# Substitutions in a minibinder against a Roadblock/LC7 domain-containing protein

The target is a Roadblock/LC7 domain-containing protein from Myxococcia.

Target sequence: MQIADVSASDRRNRRSDDLATALRFLLAAQRDRAGLTHLILADSEGMLIAWDGDAAECEELAAYAPFIARGEGYVLDSRRLAGVSVHTFKVRNDEELLLLLRGPGEADSLASTLLSSIEGVARILAR

Starting binder sequence: MSRRFARRFTERGWRLRRRFRRLVREFGEVVEEAGLKKEALETELRLVLAGIYDRPDVAEEVYREALELLPEGARRKVRRIYRKMKRVFREWEE

Structure prediction before any mutation:
């Protein structure tokens, strides 16, 4: 067994774990910085990819995200939409992802947080 | 988080969740094809939530309501889909 081959295999295994960890840390940092209650990454079907916070609540919010992104949020209770915004973005291979933000309304800072989060997600997934 | 909920985030749990979500989409498509767009969206939402919260009783209620709205051909399709949904709930408990 060559040391280089073992290191490469370990790096690939650590890379998968590192990607999941990096996404979690990114979301937590952006959530804290922006004063959000939730910052959630989901696929286009609303399946959770990365989140910070209560798992059941995040799964429910992620499930709402495709409805909101398609302009079909009207089927949801308006109280459940309070403070929620959803942004669709593409990563490598034209994969469409959803970023859901929820928190007290600091509208001017949300755009910066959104763009920073999307850039970070795209960078992590490109690794 | 409860032990039941934590099991949903295992590899098996994720496969079952994805399978269920796909079945919900198929169900909604049948309802939409019958010309019932708003009802299709409401049906999908209620079924998704029934799956998230492990509520097969709610899924059955939604299914029964859909049968009342749909023509015979569409009823046959949703029966087939619902049967598969029930299997997912059963595997979920295992």

All structures and effects on binding described here come from computation rather than experiment.

## R21E and I52W

In the starting binder, R21 on helix 2 hydrogen-bonds to the backbone of target E45 and G46 and rests against target M47, while I52 on helix 3 contacts target E59. Taken together, R21E and I52W appear to disfavor binding strongly in the prediction. The mutant cannot be placed reliably on the target. Glutamate cannot donate arginine's hydrogen bonds, and tryptophan may be too bulky, but their effects are not separated.

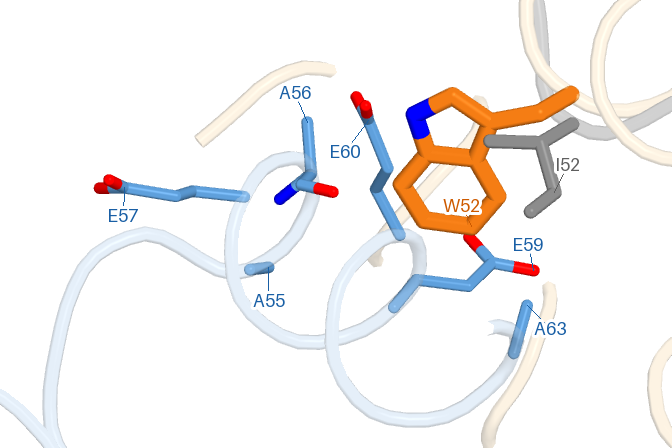
I52W overlaid on the earlier design's pose near target E59, E60 and A63, with the old side chain gray, the new one orange and target residues blue. Dashes in these pictures mark polar contacts in a single prediction; the text goes by what most predictions agree on, which may be fewer bonds.

## Y53R

Binder Y53, on helix 3, lies against target E60 and hydrogen-bonds to it. When Y53R enters the binder, predicted affinity falls sharply. No dependable bound arrangement emerges. Although arginine could pair with glutamate, the result suggests that charge does not replace the fit of the tyrosine ring and hydroxyl.

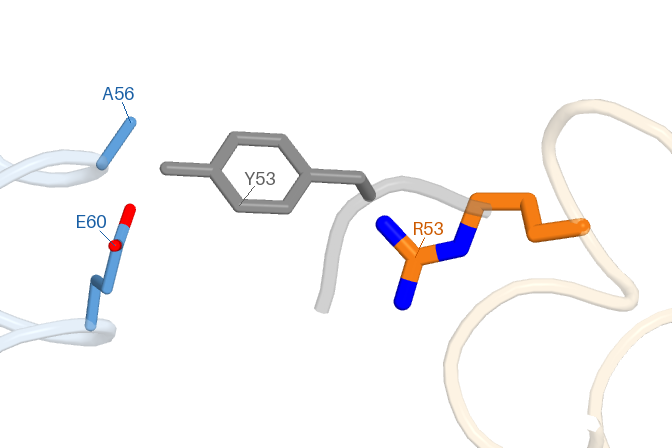
Y53R overlaid on the earlier design's pose, with target A56 and E60.

## F5Q

Binder F5, on helix 1, sits against target A55 and A56. After F5Q, the binder is predicted to bind more tightly, and this mutant becomes the running best. Glutamine only grazes target A56, so the contacts do not explain the gain. A polar side chain may simply suit this position better than a large hydrophobic ring.

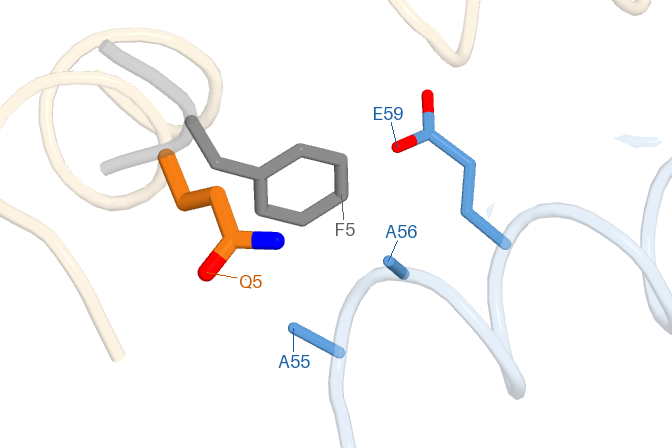
F5Q with target A55, A56 and E59.

## L41V

In the running best, L41 on helix 3 touches target E72, Y74 and V75. For L41V, computed binding is stronger, and the substitution is carried forward. Valine keeps target E72 and V75 and exchanges target Y74 for F67. Its shorter, branched side chain probably fits more snugly against this partly hydrophobic patch.

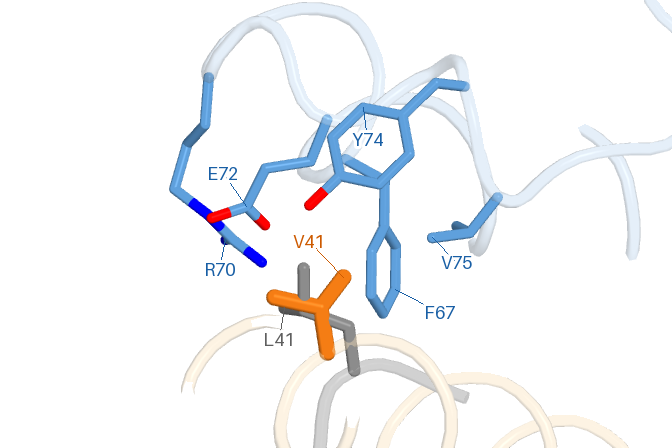
L41V with target F67, E72, Y74 and V75.

## R18Y and I52A

Binder R18, on helix 2, forms salt bridges with target D43 and E45, and binder I52 leans on target E59. R18Y with I52A leaves a much weaker predicted binder, whose placement on the target is uncertain. Tyrosine removes a charge that complements the acidic pair, and alanine removes packing surface. Either loss could be responsible.

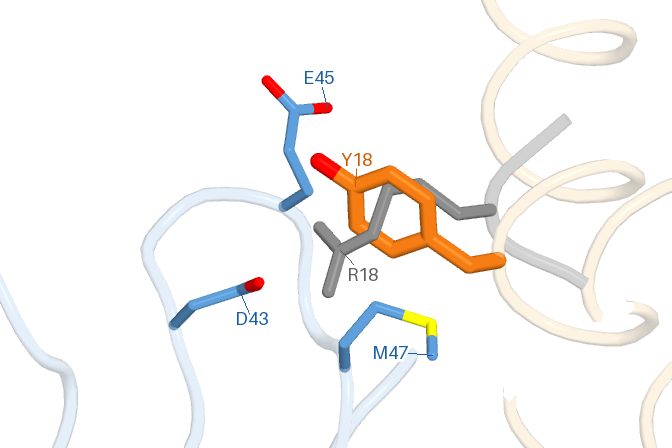
R18Y with target D43, E45 and M47.

## V48Y

Binder V48, on helix 3, makes only glancing contact with target A63. Introduced into the running best, V48Y is a large setback for modelled binding. Tyrosine presses against target A63, while binder R21 loses its contacts with target G46 and M47 and approaches the like charge of target R70. Binder L49 also leaves target E60. The larger ring plausibly crowds its neighbors out of place, and a new salt bridge from binder R25 to target E45 does not compensate.

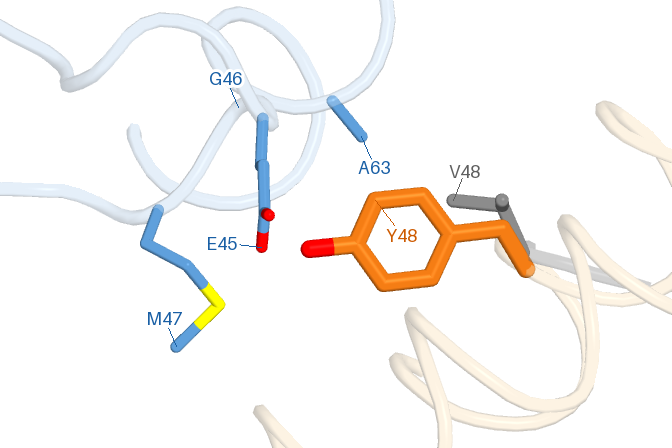
V48Y with target E45, G46, M47 and A63.

## Y53R in the F5Q and L41V background

Y53 in the running best still packs against target E60 and hydrogen-bonds to it. Taken on its own, Y53R again appears to disfavor predicted binding strongly. The complex is once more poorly defined, suggesting that the substitutions kept elsewhere do not relieve the dependence on this tyrosine.

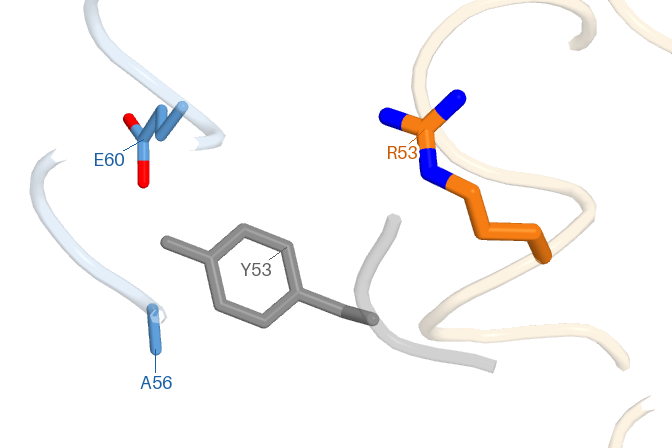
Y53R superimposed on the earlier design's pose, with target A56 and E60.

## V41E and Y53K

Binder V41 contacts target F67, E72 and V75, and binder Y53 engages target E60. When V41E and Y53K are introduced, predicted affinity falls. The lysine forms a salt bridge with target E60. The glutamate hydrogen-bonds to target Y74, but gives up target F67 and V75 and sits against negatively charged target E72. Lost packing and charge repulsion may outweigh the new polar contacts, though neither substitution is isolated.

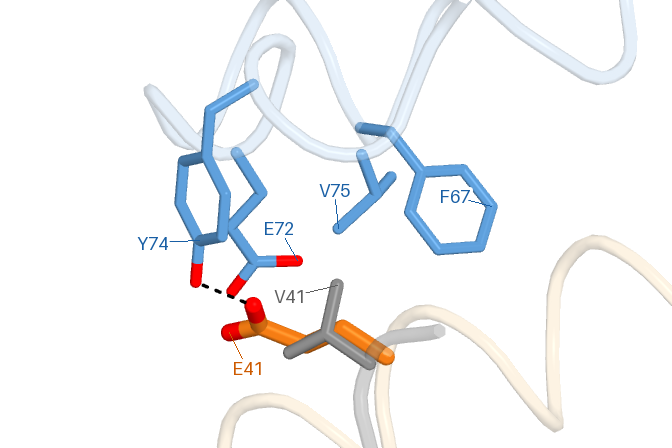
V41E with target F67, E72, Y74 and V75.

## E44Y

Binder E44, on helix 3, rests on target F67. After E44Y, the binder is expected to bind more loosely. Tyrosine retains that contact, and binder R25 gains a salt bridge to target E45. However, binder R8 loses its salt bridge to target E59, and binder W14 and R17 lose target M47. Accommodating the ring may disturb distant parts of the interface.

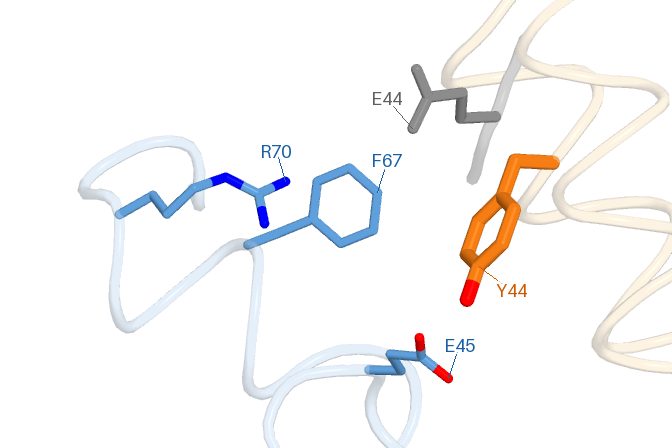
E44Y with target E45, F67 and R70.

## K38I

Binder K38, on helix 3, just brushes target Y74. For K38I, computed binding is far weaker. Isoleucine makes the same marginal contact, but the binder shifts on the target and its L45 separates from target V75. The local contacts do not explain this shift.

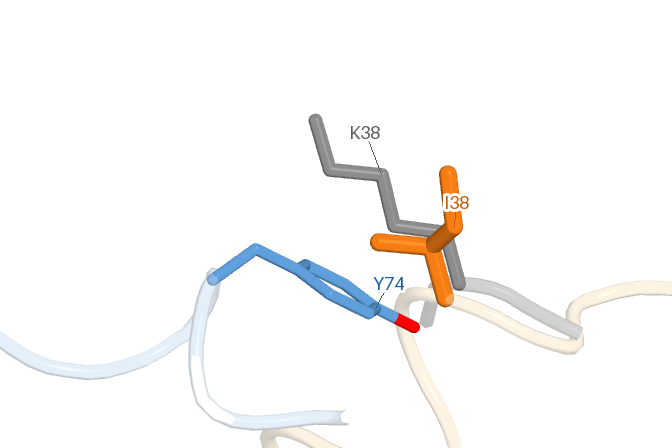
K38I with target Y74.

## R22Y and E44P

Binder R22, on helix 2, forms a salt bridge with target E45, and binder E44 contacts target F67. R22Y with E44P leaves the binder much weaker in the prediction. Neither new residue keeps a consistent target contact. Binder R18 loses its salt bridge to target E45, while binder R25 gains one and moves away from target R70. Proline may distort helix 3, and tyrosine removes a complementary charge, so both could contribute.

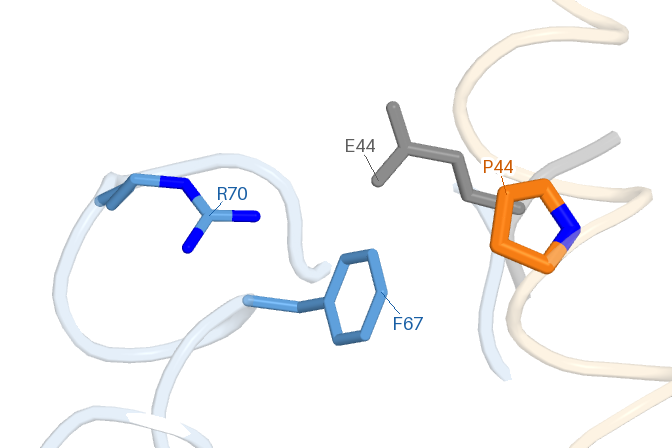
E44P with target F67 and R70.

## E44A

This mutant replaces only binder E44, which lies against target F67. Introduced into the running best, E44A is a roughly neutral change for predicted binding and is not kept. Alanine still reaches target F67, suggesting that the carboxylate is dispensable. Binder R18 and R25 rearrange as in the preceding mutant, so that rearrangement alone is unlikely to explain the earlier loss.

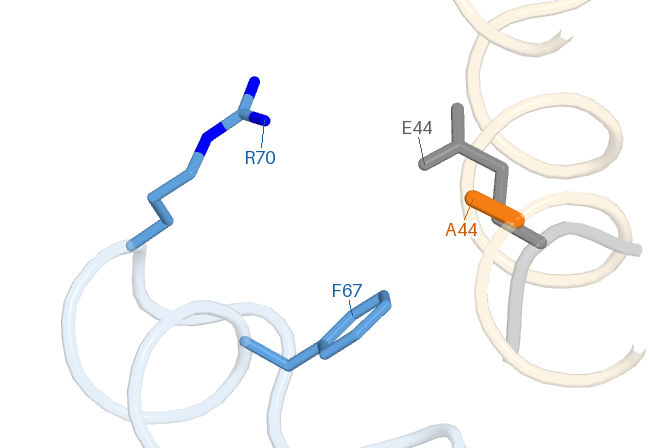
E44A with target F67 and R70.

## R21Y and R25M

Binder R21 hydrogen-bonds to the target backbone at E45 and G46 and touches target M47. Binder R25, also on helix 2, lies near positively charged target R70. Taken together, R21Y and R25M appear to disfavor modelled binding. Tyrosine keeps target M47, which binder R18 now also touches, but the backbone hydrogen bonds disappear. Methionine makes no lasting contact. The lost hydrogen bonds may cost more than any relief of repulsion returns, although the pair does not establish this.

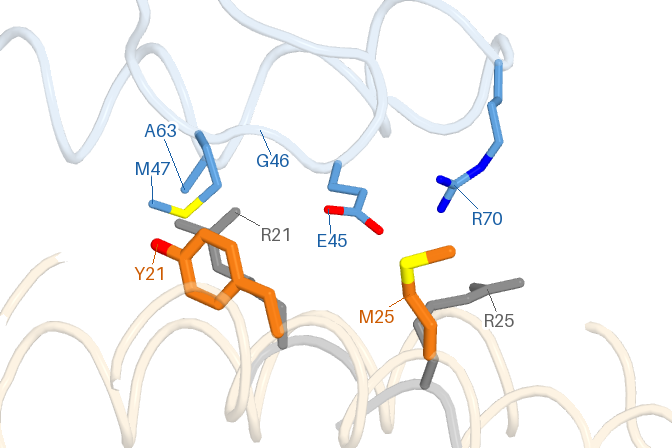
R21Y and R25M with target E45, G46, M47 and R70.

## W14R

Binder W14, on helix 2, covers target loop residues M47 and L48. When W14R is put into the binder, predicted affinity roughly holds, and the running best is unchanged. Arginine only skims target M47, which suggests that the tryptophan's packing brings little net benefit.

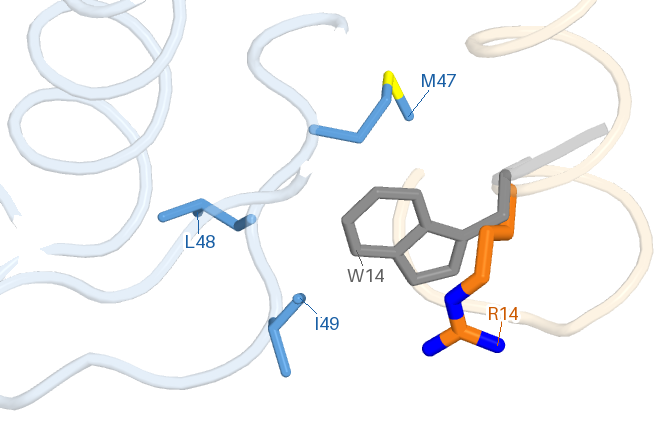
W14R with target M47, L48 and I49.

## F9W and I52V

In the running best, F9 on helix 1 contacts target W51, and binder I52 contacts target E59. After F9W and I52V, the binder is predicted to bind more tightly, and both are carried forward. Tryptophan keeps target W51 and extends to target L48 and E59, while valine preserves the contact that isoleucine makes. The broader indole surface is a plausible source of the gain, but a better fit of the smaller valine could also contribute.

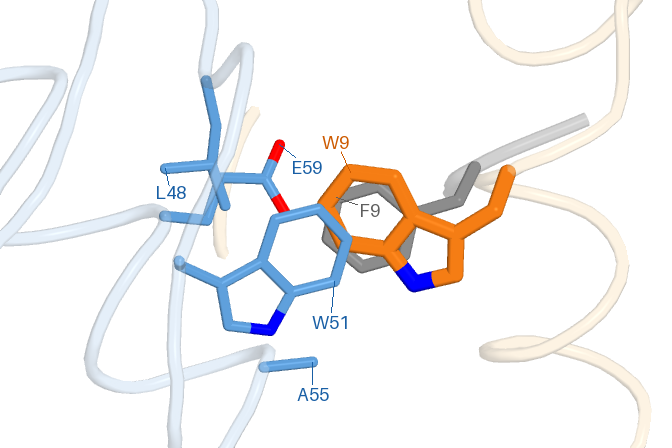
F9W with target L48, W51, A55 and E59.

## W14Y and V58L

Binder W14 lies on target M47 and L48, whereas binder V58, on helix 4, has no persistent target contact. For W14Y with V58L, computed binding is stronger, and the mutant becomes the running best. Tyrosine retains only target M47, leucine stays out of steady contact, and binder R17 loses its salt bridge to target E59. These contacts do not account for the gain. Leucine might stabilize its helix, but neither substitution is tested alone.

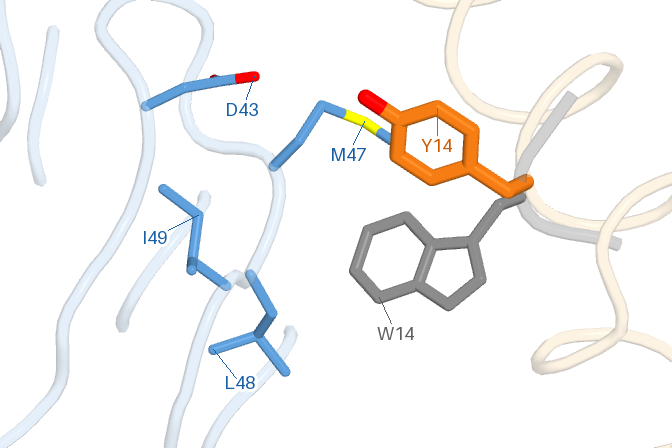
W14Y with target D43, M47, L48 and I49.

## The design combining F5Q, F9W, W14Y, L41V, I52V and V58L

The best design overall carries these substitutions. It is predicted to bind far better than the starting binder, and its interface is modelled with confidence.

Final binder sequence: MSRRQARRWTERGYRLRRRFRRLVREFGEVVEEAGLKKEAVETELRLVLAGVYDRPDLAEEVYREALELLPEGARRKVRRIYRKMKRVFREWEE

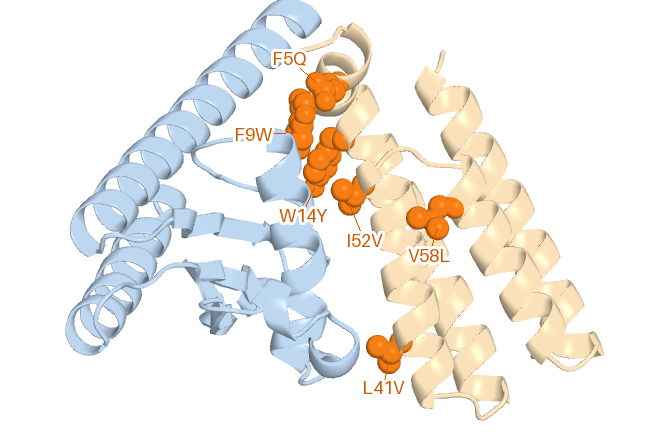
The whole final complex, with the target pale blue, the binder pale orange and side chains that differ from the start as orange spheres.

The predictions favor compact hydrophobic side chains along binder helix 3. Binder V41, L45, V48 and L49 together cover target Y64, F67, V75 and L76. Further along, binder V52 rests on target E59 and E60, and binder Y53 supplies both packing and a hydrogen bond to target E60. Binder position 44 accepts glutamate or alanine against target F67.

On binder helix 2, the predictions favor keeping the arginines that face the target loop around E45: R21 for backbone hydrogen bonds, R22 for a salt bridge and possibly R18, although each is replaced only in a double mutant. Binder position 14, beside target M47, is more permissive. On binder helix 1, the favored design has a polar residue at position 5, R8 paired with target E59, and a large aromatic at position 9 against target L48 and W51.

The predictions argue against tyrosine at binder positions 44 and 48, arginine at 53 and isoleucine at 38. With less certainty, because the evidence comes from paired substitutions, they also discourage acidic residues at binder positions 21 and 41, proline at 44, lysine at 53, and very large or very small side chains at 52.